Nanobody Mutations Against an SMI1/KNR4 Family Protein

The target is an SMI1/KNR4 family protein from Gammaproteobacteria: MDTTKLSDTKLAALSAAHPTLPSEYFAYLRDVGWGEAVSGRMIYSGPVAPQDVYGATFSRTDIVLLGDDLQGYCFGYDRTASAYGETTPSGDWQAWPADKGLRHHVGA

The starting nanobody, numbered sequentially, is: QVQLQESGGGLVQAGGSLRLSCVASGRGNISFRAVWFRQAPGKERKFVAAILLDDPHYAESVKGRFTISRDNAKNTVHLQMNSLKPEDTAVYYCHSMVGNGRDSYWGKGTQVTVSS

Folding the sequences together gives this model.
């Protein structure tokens, strides 16, 4: 695992820009950090619009992407459903079980 | 079809420098992130550096010596490698998710050999 923790200044700016993202996500960036997690997944230094990854025609505007598996599939957060999830091989969104957080799924 | 192509490897003496490039071709681009990995003989592939938009991230072993940068106009990512050491000897691979979505791409790799 090779990660970089975000500074308090960057975290404050990021949380202010993304008020609907869970405090657990910002705590992960503070305490574990962004970069390559133990599971081999890549955690981004901040949320990414799925249109920046999949193109302007990606229909979900309530999702932000938080990382990927280095295999072409992203994971992220659904701001409307208040749930983490991932892209499926068919290109659809699939929520992760609600009883598990980001840290469990990325193997921190 | 999108392809990633690394270049800039070679043989260099310890203390020297090399500049690696990774170019995406075809209809895709190196959109939001690119990653450099390296693999020494008989070892697993290891993370070296990544750039997410404009934010760089480095493995501890290369901090202060390597600099990753992106040129979006040329669809290219660079890895400037300074103060090279024999332990930096490896094949260096570029990895990106190219701009239209669901595929990830690895280049074929470029050999870096640092002699003592």
């Amino acid at each position: 695992m090779d990660t970089t923790k975000l500074s308090d200044t960057k975290l404050a700016a990021l949380s202010a820009a993304h008020p609907t993202l869970p405090s657990e996500y910002f705590a992960y960036l503070r305490d574990v950090g962004w970069g390559e997690a133990v599971s081999g997944r890549m955690i981004y230094s901040g949320p990414v619009a799925p249109q920046d990854v999949y193109g302007a025609t990606f229909s979900r505007t309530d999702i932000v992407l938080l990382g990927d598996d280095l295999q072409g599939y992203c994971f992220g957060y659904d701001r409307t459903a208040s749930a983490y999830g991932e892209t499926t091989p068919s290109g659809d969104w699939q929520a992760w079980p609600a009883d598990k957080g980001l840290r469990h799924h990325v193997g921190a | 079809q999108v392809q990633l192509q690394e270049s800039g490897g070679g043989l260099v003496q310890a203390g020297g420098s090399l500049r690696l490039s990774c170019v995406a071709s075809g209809r895709g681009n190196i959109s939001f992130r690119a990653v450099w990995f390296r693999q020494a003989p008989g070892k697993e592939r290891k993370f070296v550096a990544a750039i997410l938009l404009d934010d760089p991230h480095y493995a501890e072993s290369v901090k202060g010596r390597f600099t990753i940068s992106r040129d979006n106009a040329k669809n290219t990512v660079h890895l400037q490698m300074n103060s090279l050491k024999p332990e930096d000897t490896a094949v260096y691979y570029c990895h990106s998710m190219v701009g239209n979505g669901r595929d990830s791409y690895w280049g074929k790799g470029t050999q870096v050999t640092v002699s003592s």

All structures and binding effects here are computed estimates, untested by experiment.

Round 1 makes L52→M + P56→T in the binder's CDR2. L52 rests against target Y44 and S45, while P56 grazes target W34. Is predicted binding improved or worsened?

Prediction: Improved, making this the baseline. M52 packs against target W34 and Y44, while T56 stays peripheral. Flexible methionine may fit these aromatics better, though neither mutation is tested alone.

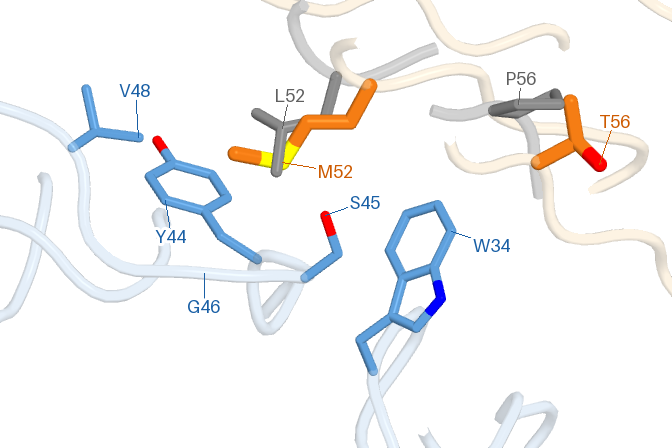
L52→M + P56→T near target W34 and Y44, with old side chains gray, new ones orange and target residues blue. Dashes in these pictures mark polar contacts in a single prediction; the text follows the consensus of the predictions, so the two can differ.

Round 2 makes N29→R + F32→L in CDR1. N29 has no stable contact; F32 meets target Y44, V48 and V53. Does this enhance modelled binding?

Prediction: No, it reduces binding. R29 finds no partner, and L32 keeps both target valines but loses Y44, perhaps for lack of an aromatic ring.

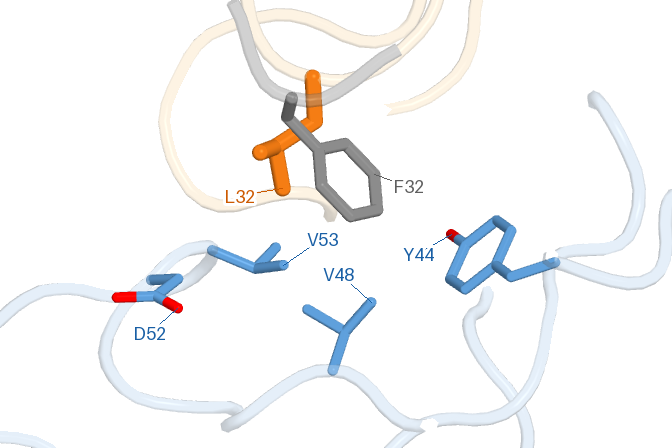
F32→L beside target Y44, V48 and V53.

Round 3 makes A50→Y + G99→H. In CDR2, A50 brushes target W34 and M42; in CDR3, G99 brushes target V53. Is it correct to expect this variant to outperform the baseline?

Prediction: Incorrect; it underperforms. Y50 meets target M42, and H99 skims target V53 to G55. The binder shifts and its F32 loses target Y44 and V48, suggesting that added bulk displaces it.

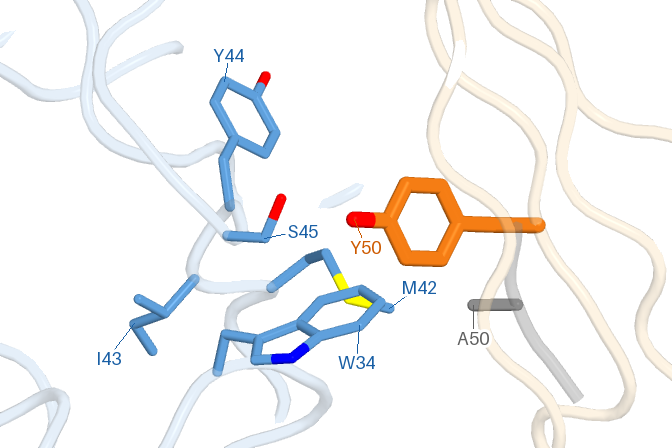
A50→Y near target W34 and M42.

Round 4 makes M52→R + A59→I in CDR2. M52 lies against target W34 and Y44; A59 just reaches target D2. Is this an improvement or a regression?

Prediction: A large regression, with no reliable binding pose. Arginine's charge may be unwelcome against the aromatics, though I59 could contribute.

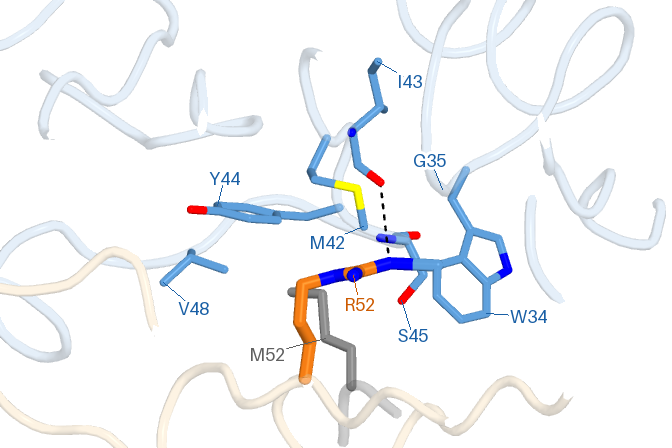
M52→R near target W34, Y44 and V48.

Round 5 makes H57→Y + H95→V. In CDR2, H57 hydrogen-bonds to target T4 and the D2 backbone, also touching T3, W34 and G35. In CDR3, H95 contacts target L70 and hydrogen-bonds to its backbone. Does the pair enhance predicted binding?

Prediction: No, it greatly reduces binding, and no convincing complex forms. Valine's side chain cannot supply the bond to target L70, and tyrosine may crowd its site.

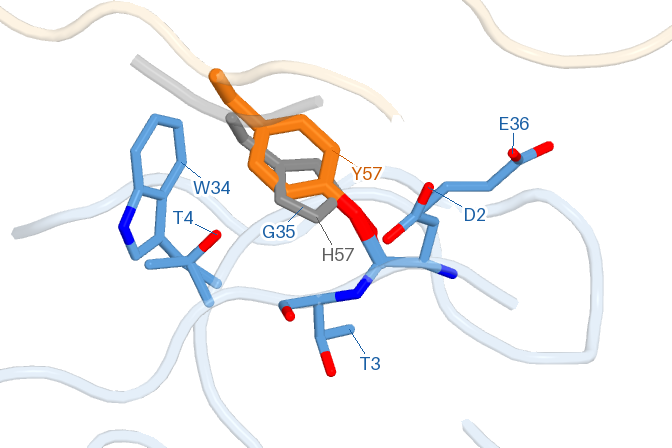
H57→Y near target D2, T4 and W34.

Round 6 makes H57→A alone, removing the ring that bonds to target D2 and T4. Is it correct to say this beats the baseline?

Prediction: Correct, and it becomes the baseline. A57 touches only target W34, while binder G101 gains a backbone hydrogen bond with target V53. A small residue may let the binder settle better, outweighing the lost bonds.

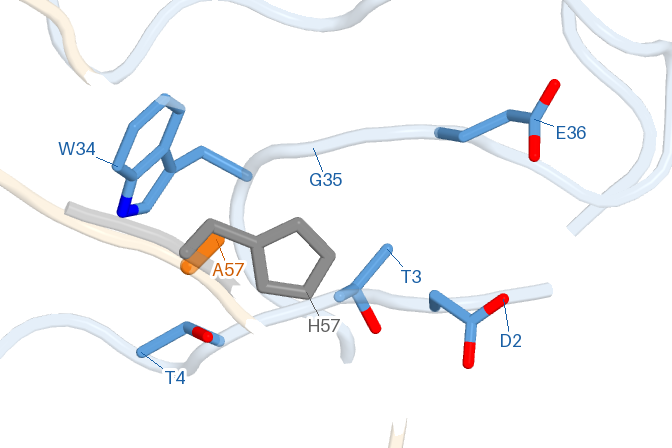
H57→A near target D2, T4 and W34.

Round 7 makes H95→M, replacing the histidine bonded to the backbone of target L70. Does modelled binding improve or regress?

Prediction: It regresses. M95 touches target L70 without the hydrogen bond, the pose moves, and binder R33 loses its salt bridge to target D68. The histidine probably helps align the interface.

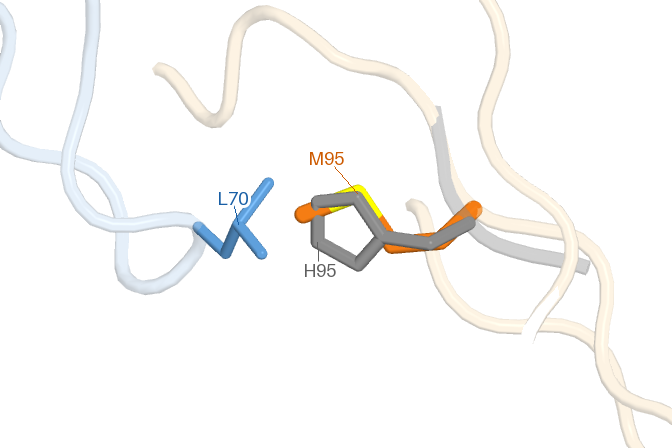
H95→M beside target L70.

Round 8 makes G99→I + S104→G in CDR3. G99 grazes target V53; S104 bonds to the target's L70 backbone and contacts Q71. Is predicted binding enhanced?

Prediction: No, it is about the same, so the baseline stays. I99 only skims target D52, V53 and G55, and G104 has no lasting contact. Serine's interactions may be dispensable, or the effects may cancel.

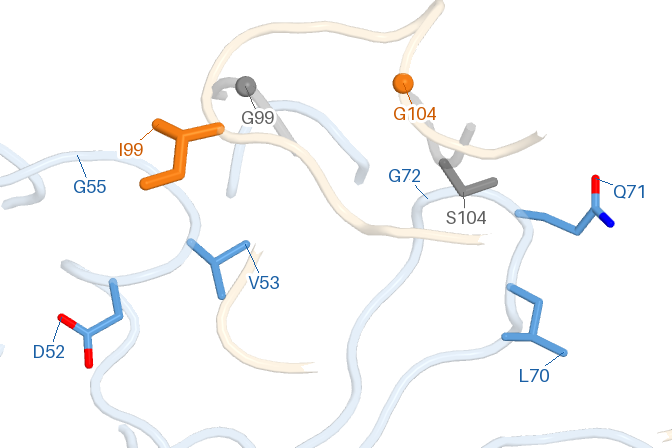
G99→I + S104→G near target V53, L70 and Q71.

Round 9 makes D55→Y + N100→I. In CDR2, D55 forms a salt bridge with target K10, hydrogen-bonds to S45 and leans on W34. In CDR3, N100 brushes target V53, Y54 and P89. Is it correct to expect stronger binding?

Prediction: Incorrect; the variant falls far behind, with no dependable pose. Losing aspartate's charge pairing is a plausible cause, though I100 may contribute.

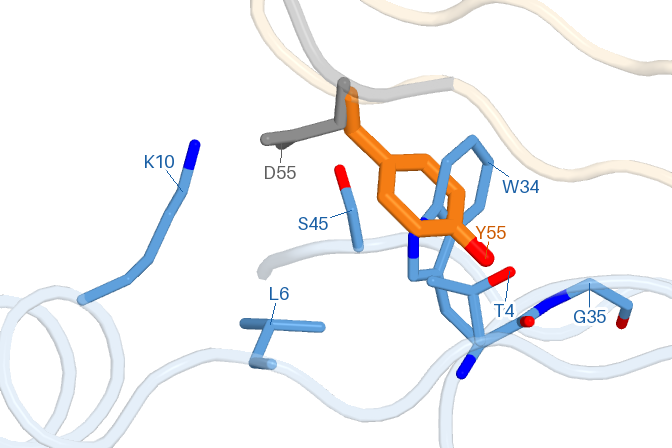
D55→Y overlaid on the earlier pose, near target K10, W34 and S45.

Round 10 makes F32→R + H95→M. F32 contacts target Y44 and V53, and H95 bonds to target L70. Is this an advance or a setback?

Prediction: A large setback; the binder cannot be placed reliably. This exceeds the cost of H95→M alone, suggesting that arginine suits the hydrophobic patch poorly.

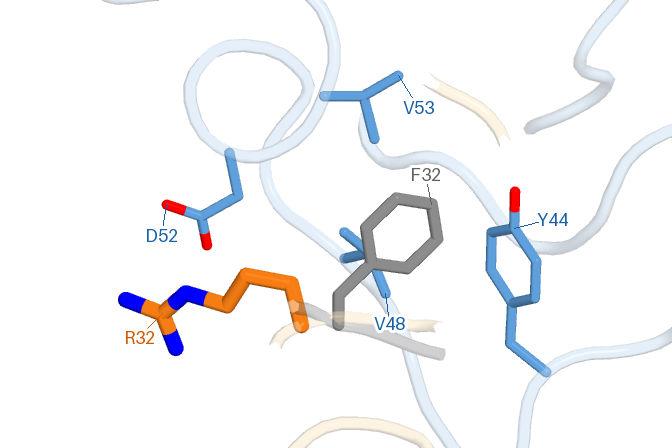
F32→R near target Y44, V48 and V53.

Round 11 makes S104→G alone, removing the side chain beside target L70 and Q71. Does this strengthen modelled binding?

Prediction: No, binding is essentially unaltered, and the baseline stays. G104 merely grazes target L70, Q71 and G72, so serine's hydrogen bond apparently adds little.

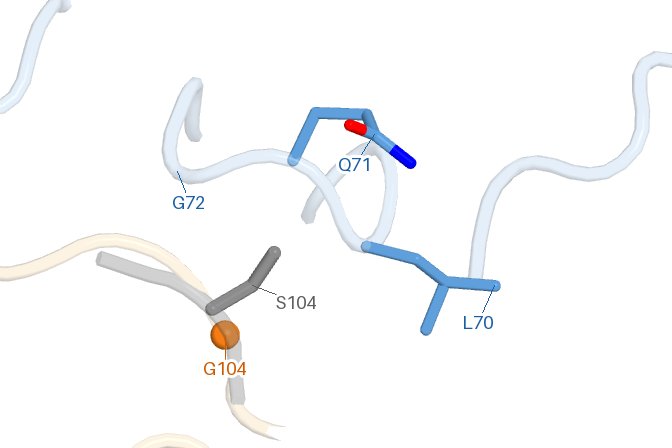
S104→G beside target L70, Q71 and G72.

Round 12 makes D55→R, reversing the charge that faces target K10, W34 and S45. Is it correct that this outperforms the baseline?

Prediction: Incorrect; it does far worse and yields no credible pose. Arginine likely turns attraction to the target's lysine into repulsion.

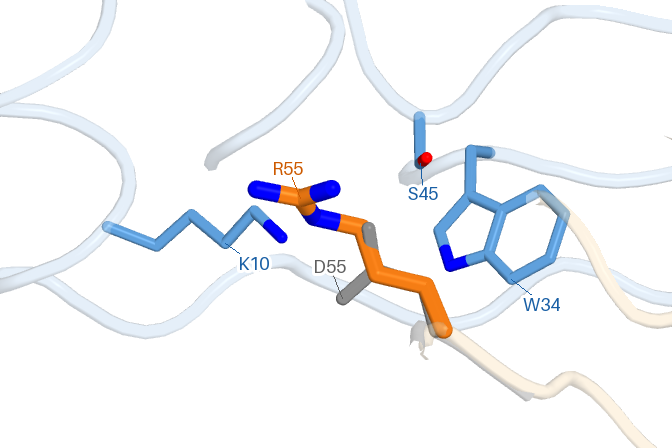
D55→R overlaid on the earlier pose, near target K10, W34 and S45.

Round 13 makes F32→I + D55→F. F32 sits against target Y44 and V53; D55 engages target K10, W34 and S45. Is predicted binding better or worse?

Prediction: Far worse, without a well-defined complex. Phenylalanine offers neither aspartate's salt bridge nor its hydrogen bond, a likely cost, although I32 may also matter.

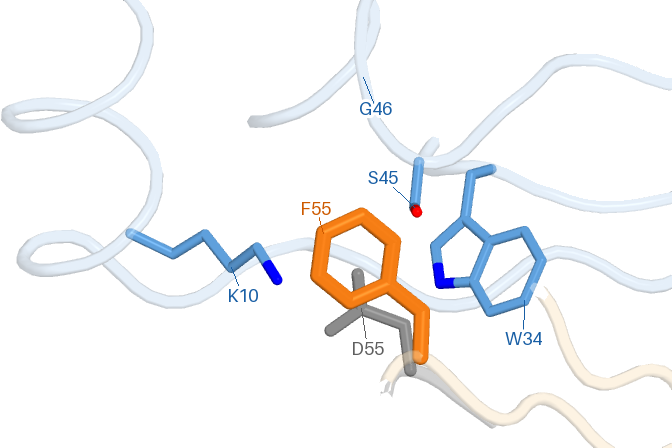
D55→F overlaid on the earlier pose, near target K10, W34 and S45.

Round 14 makes V35→N + N100→A. In CDR1, V35 presses on target M42; N100 lightly touches target V53, Y54 and P89. Does this enhance computed binding?

Prediction: Yes, and both mutations enter the baseline. N35 only brushes target M42 and L70, and A100 lacks a steady partner. Binder F47 gains target M42 and binder M52 gains target V48, while binder F32 loses target Y44 and V53. The benefit may be indirect repacking, and neither mutation can be singled out.

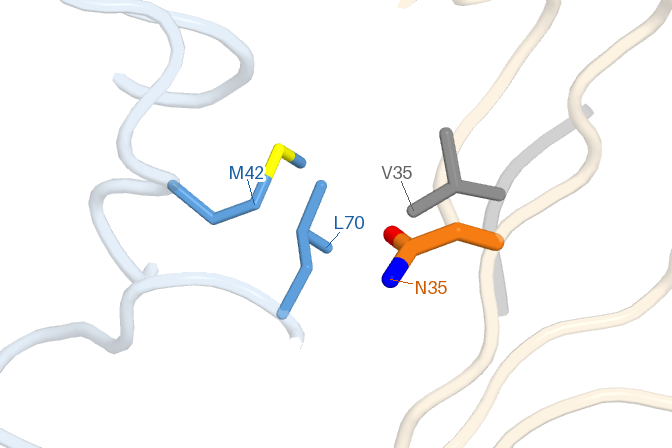
V35→N near target M42 and L70.

Round 15 makes A100→G, at a position without stable target contact. Is it correct to expect an advantage over the baseline?

Prediction: Incorrect; performance is on par, and alanine stays. G100 also lacks a partner, so the methyl group seems unimportant.

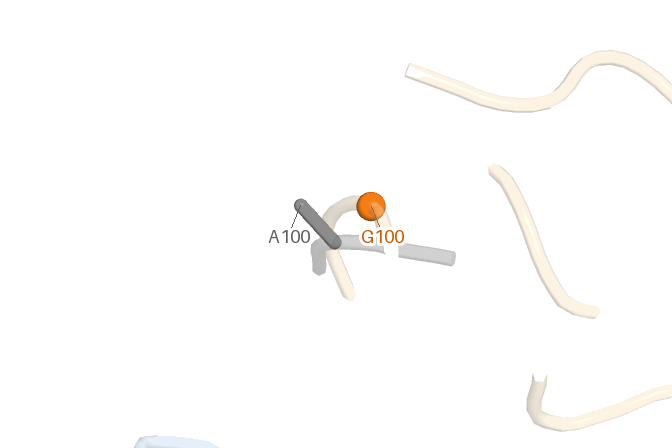
A100→G, with no target residue close enough to draw.

Round 16 makes G99→I alone, where glycine now has no persistent target contact. Is this an improvement or a regression?

Prediction: A large regression. I99 packs against target V53 and binder F32 regains its lost contacts, but binder M52 and M97 lose target V48 and L70, respectively. Since isoleucine is tolerated in round 8, its cost seems to depend on the surrounding sequence.

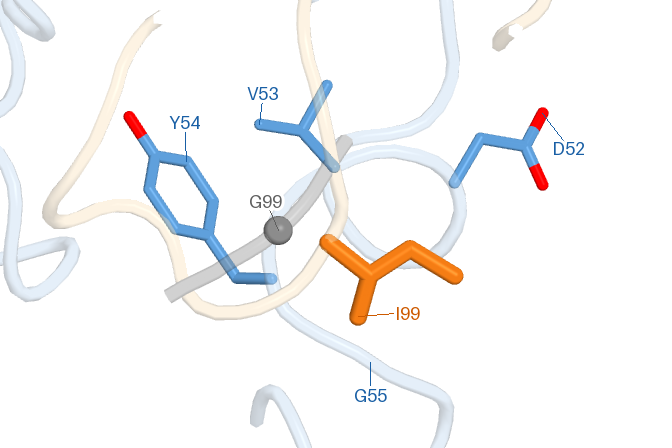
G99→I near target D52, V53 and Y54.

Round 17 makes N35→V + G99→I. N35 skims target M42 and L70, while G99 has no steady partner. Does predicted binding increase?

Prediction: No, it decreases. V35 regains target M42 and I99 grazes target D52 and V53, but binder M97 again loses target L70. The drop is smaller than with G99→I alone, so valine may help accommodate isoleucine.

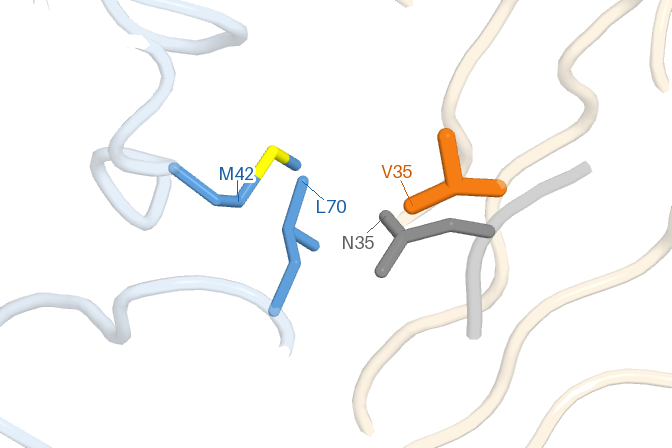
N35→V near target M42 and L70.

Round 18 makes N35→V + G101→L. N35 lightly contacts target M42 and L70; G101, in CDR3, now has no stable contact. Is it correct that this variant surpasses the baseline?

Prediction: Incorrect; it underperforms. V35 meets target M42, and L101 reaches target Y54 and G91. However, binder F47 loses target M42 and binder M97 loses target L70, which may outweigh the new packing.

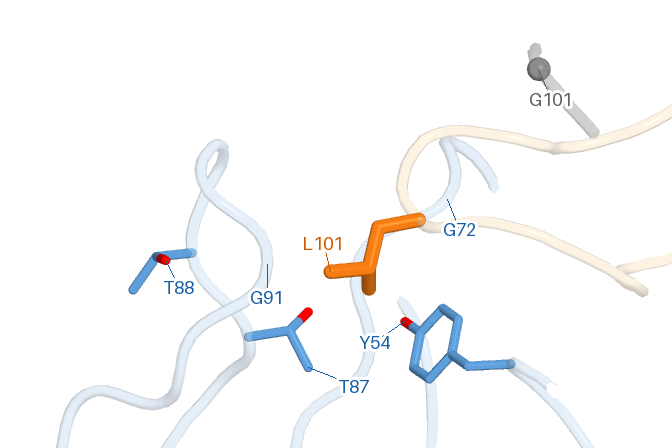
G101→L near target Y54 and G91, with the old binder overlaid on the new pose.

The best design comes from round 14, carries V35→N + L52→M + P56→T + H57→A + N100→A, and is predicted to bind far better than the start, with moderate confidence in its interface: QVQLQESGGGLVQAGGSLRLSCVASGRGNISFRANWFRQAPGKERKFVAAIMLDDTAYAESVKGRFTISRDNAKNTVHLQMNSLKPEDTAVYYCHSMVGAGRDSYWGKGTQVTVSS

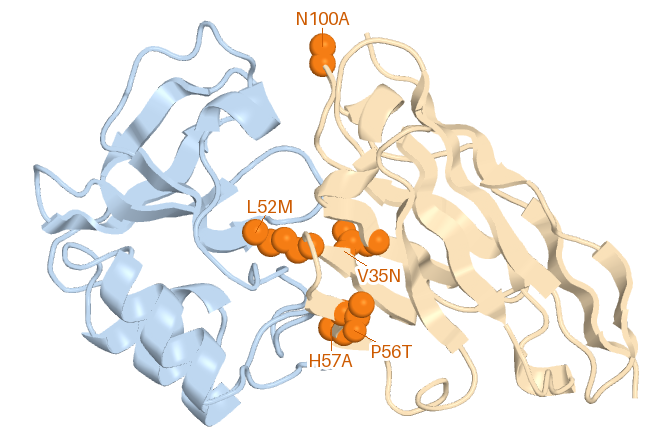
The final complex, with the target pale blue, the binder pale orange and side chains that differ from the start as orange spheres.

The predictions favor a binder with polar anchors: acidic D55 for target K10 and S45, and hydrogen-bonding H95 for the target's L70 backbone. Binder R33, never varied, supplies a positive charge for target D68. Hydrophobic side chains surround these anchors, with flexible M52 on target W34, Y44 and V48, aromatic F32 on target V48, and the unvaried F37 and M97 on target L70.

They also favor small alanine at binder position 57 and, in the final sequence, N35 together with a small residue at 100 and glycine at 99. Avoid replacing D55 or H95, and be wary of arginine at 32 or 52 and bulk at 50, 99 or 101, where new contacts can come at the expense of existing ones.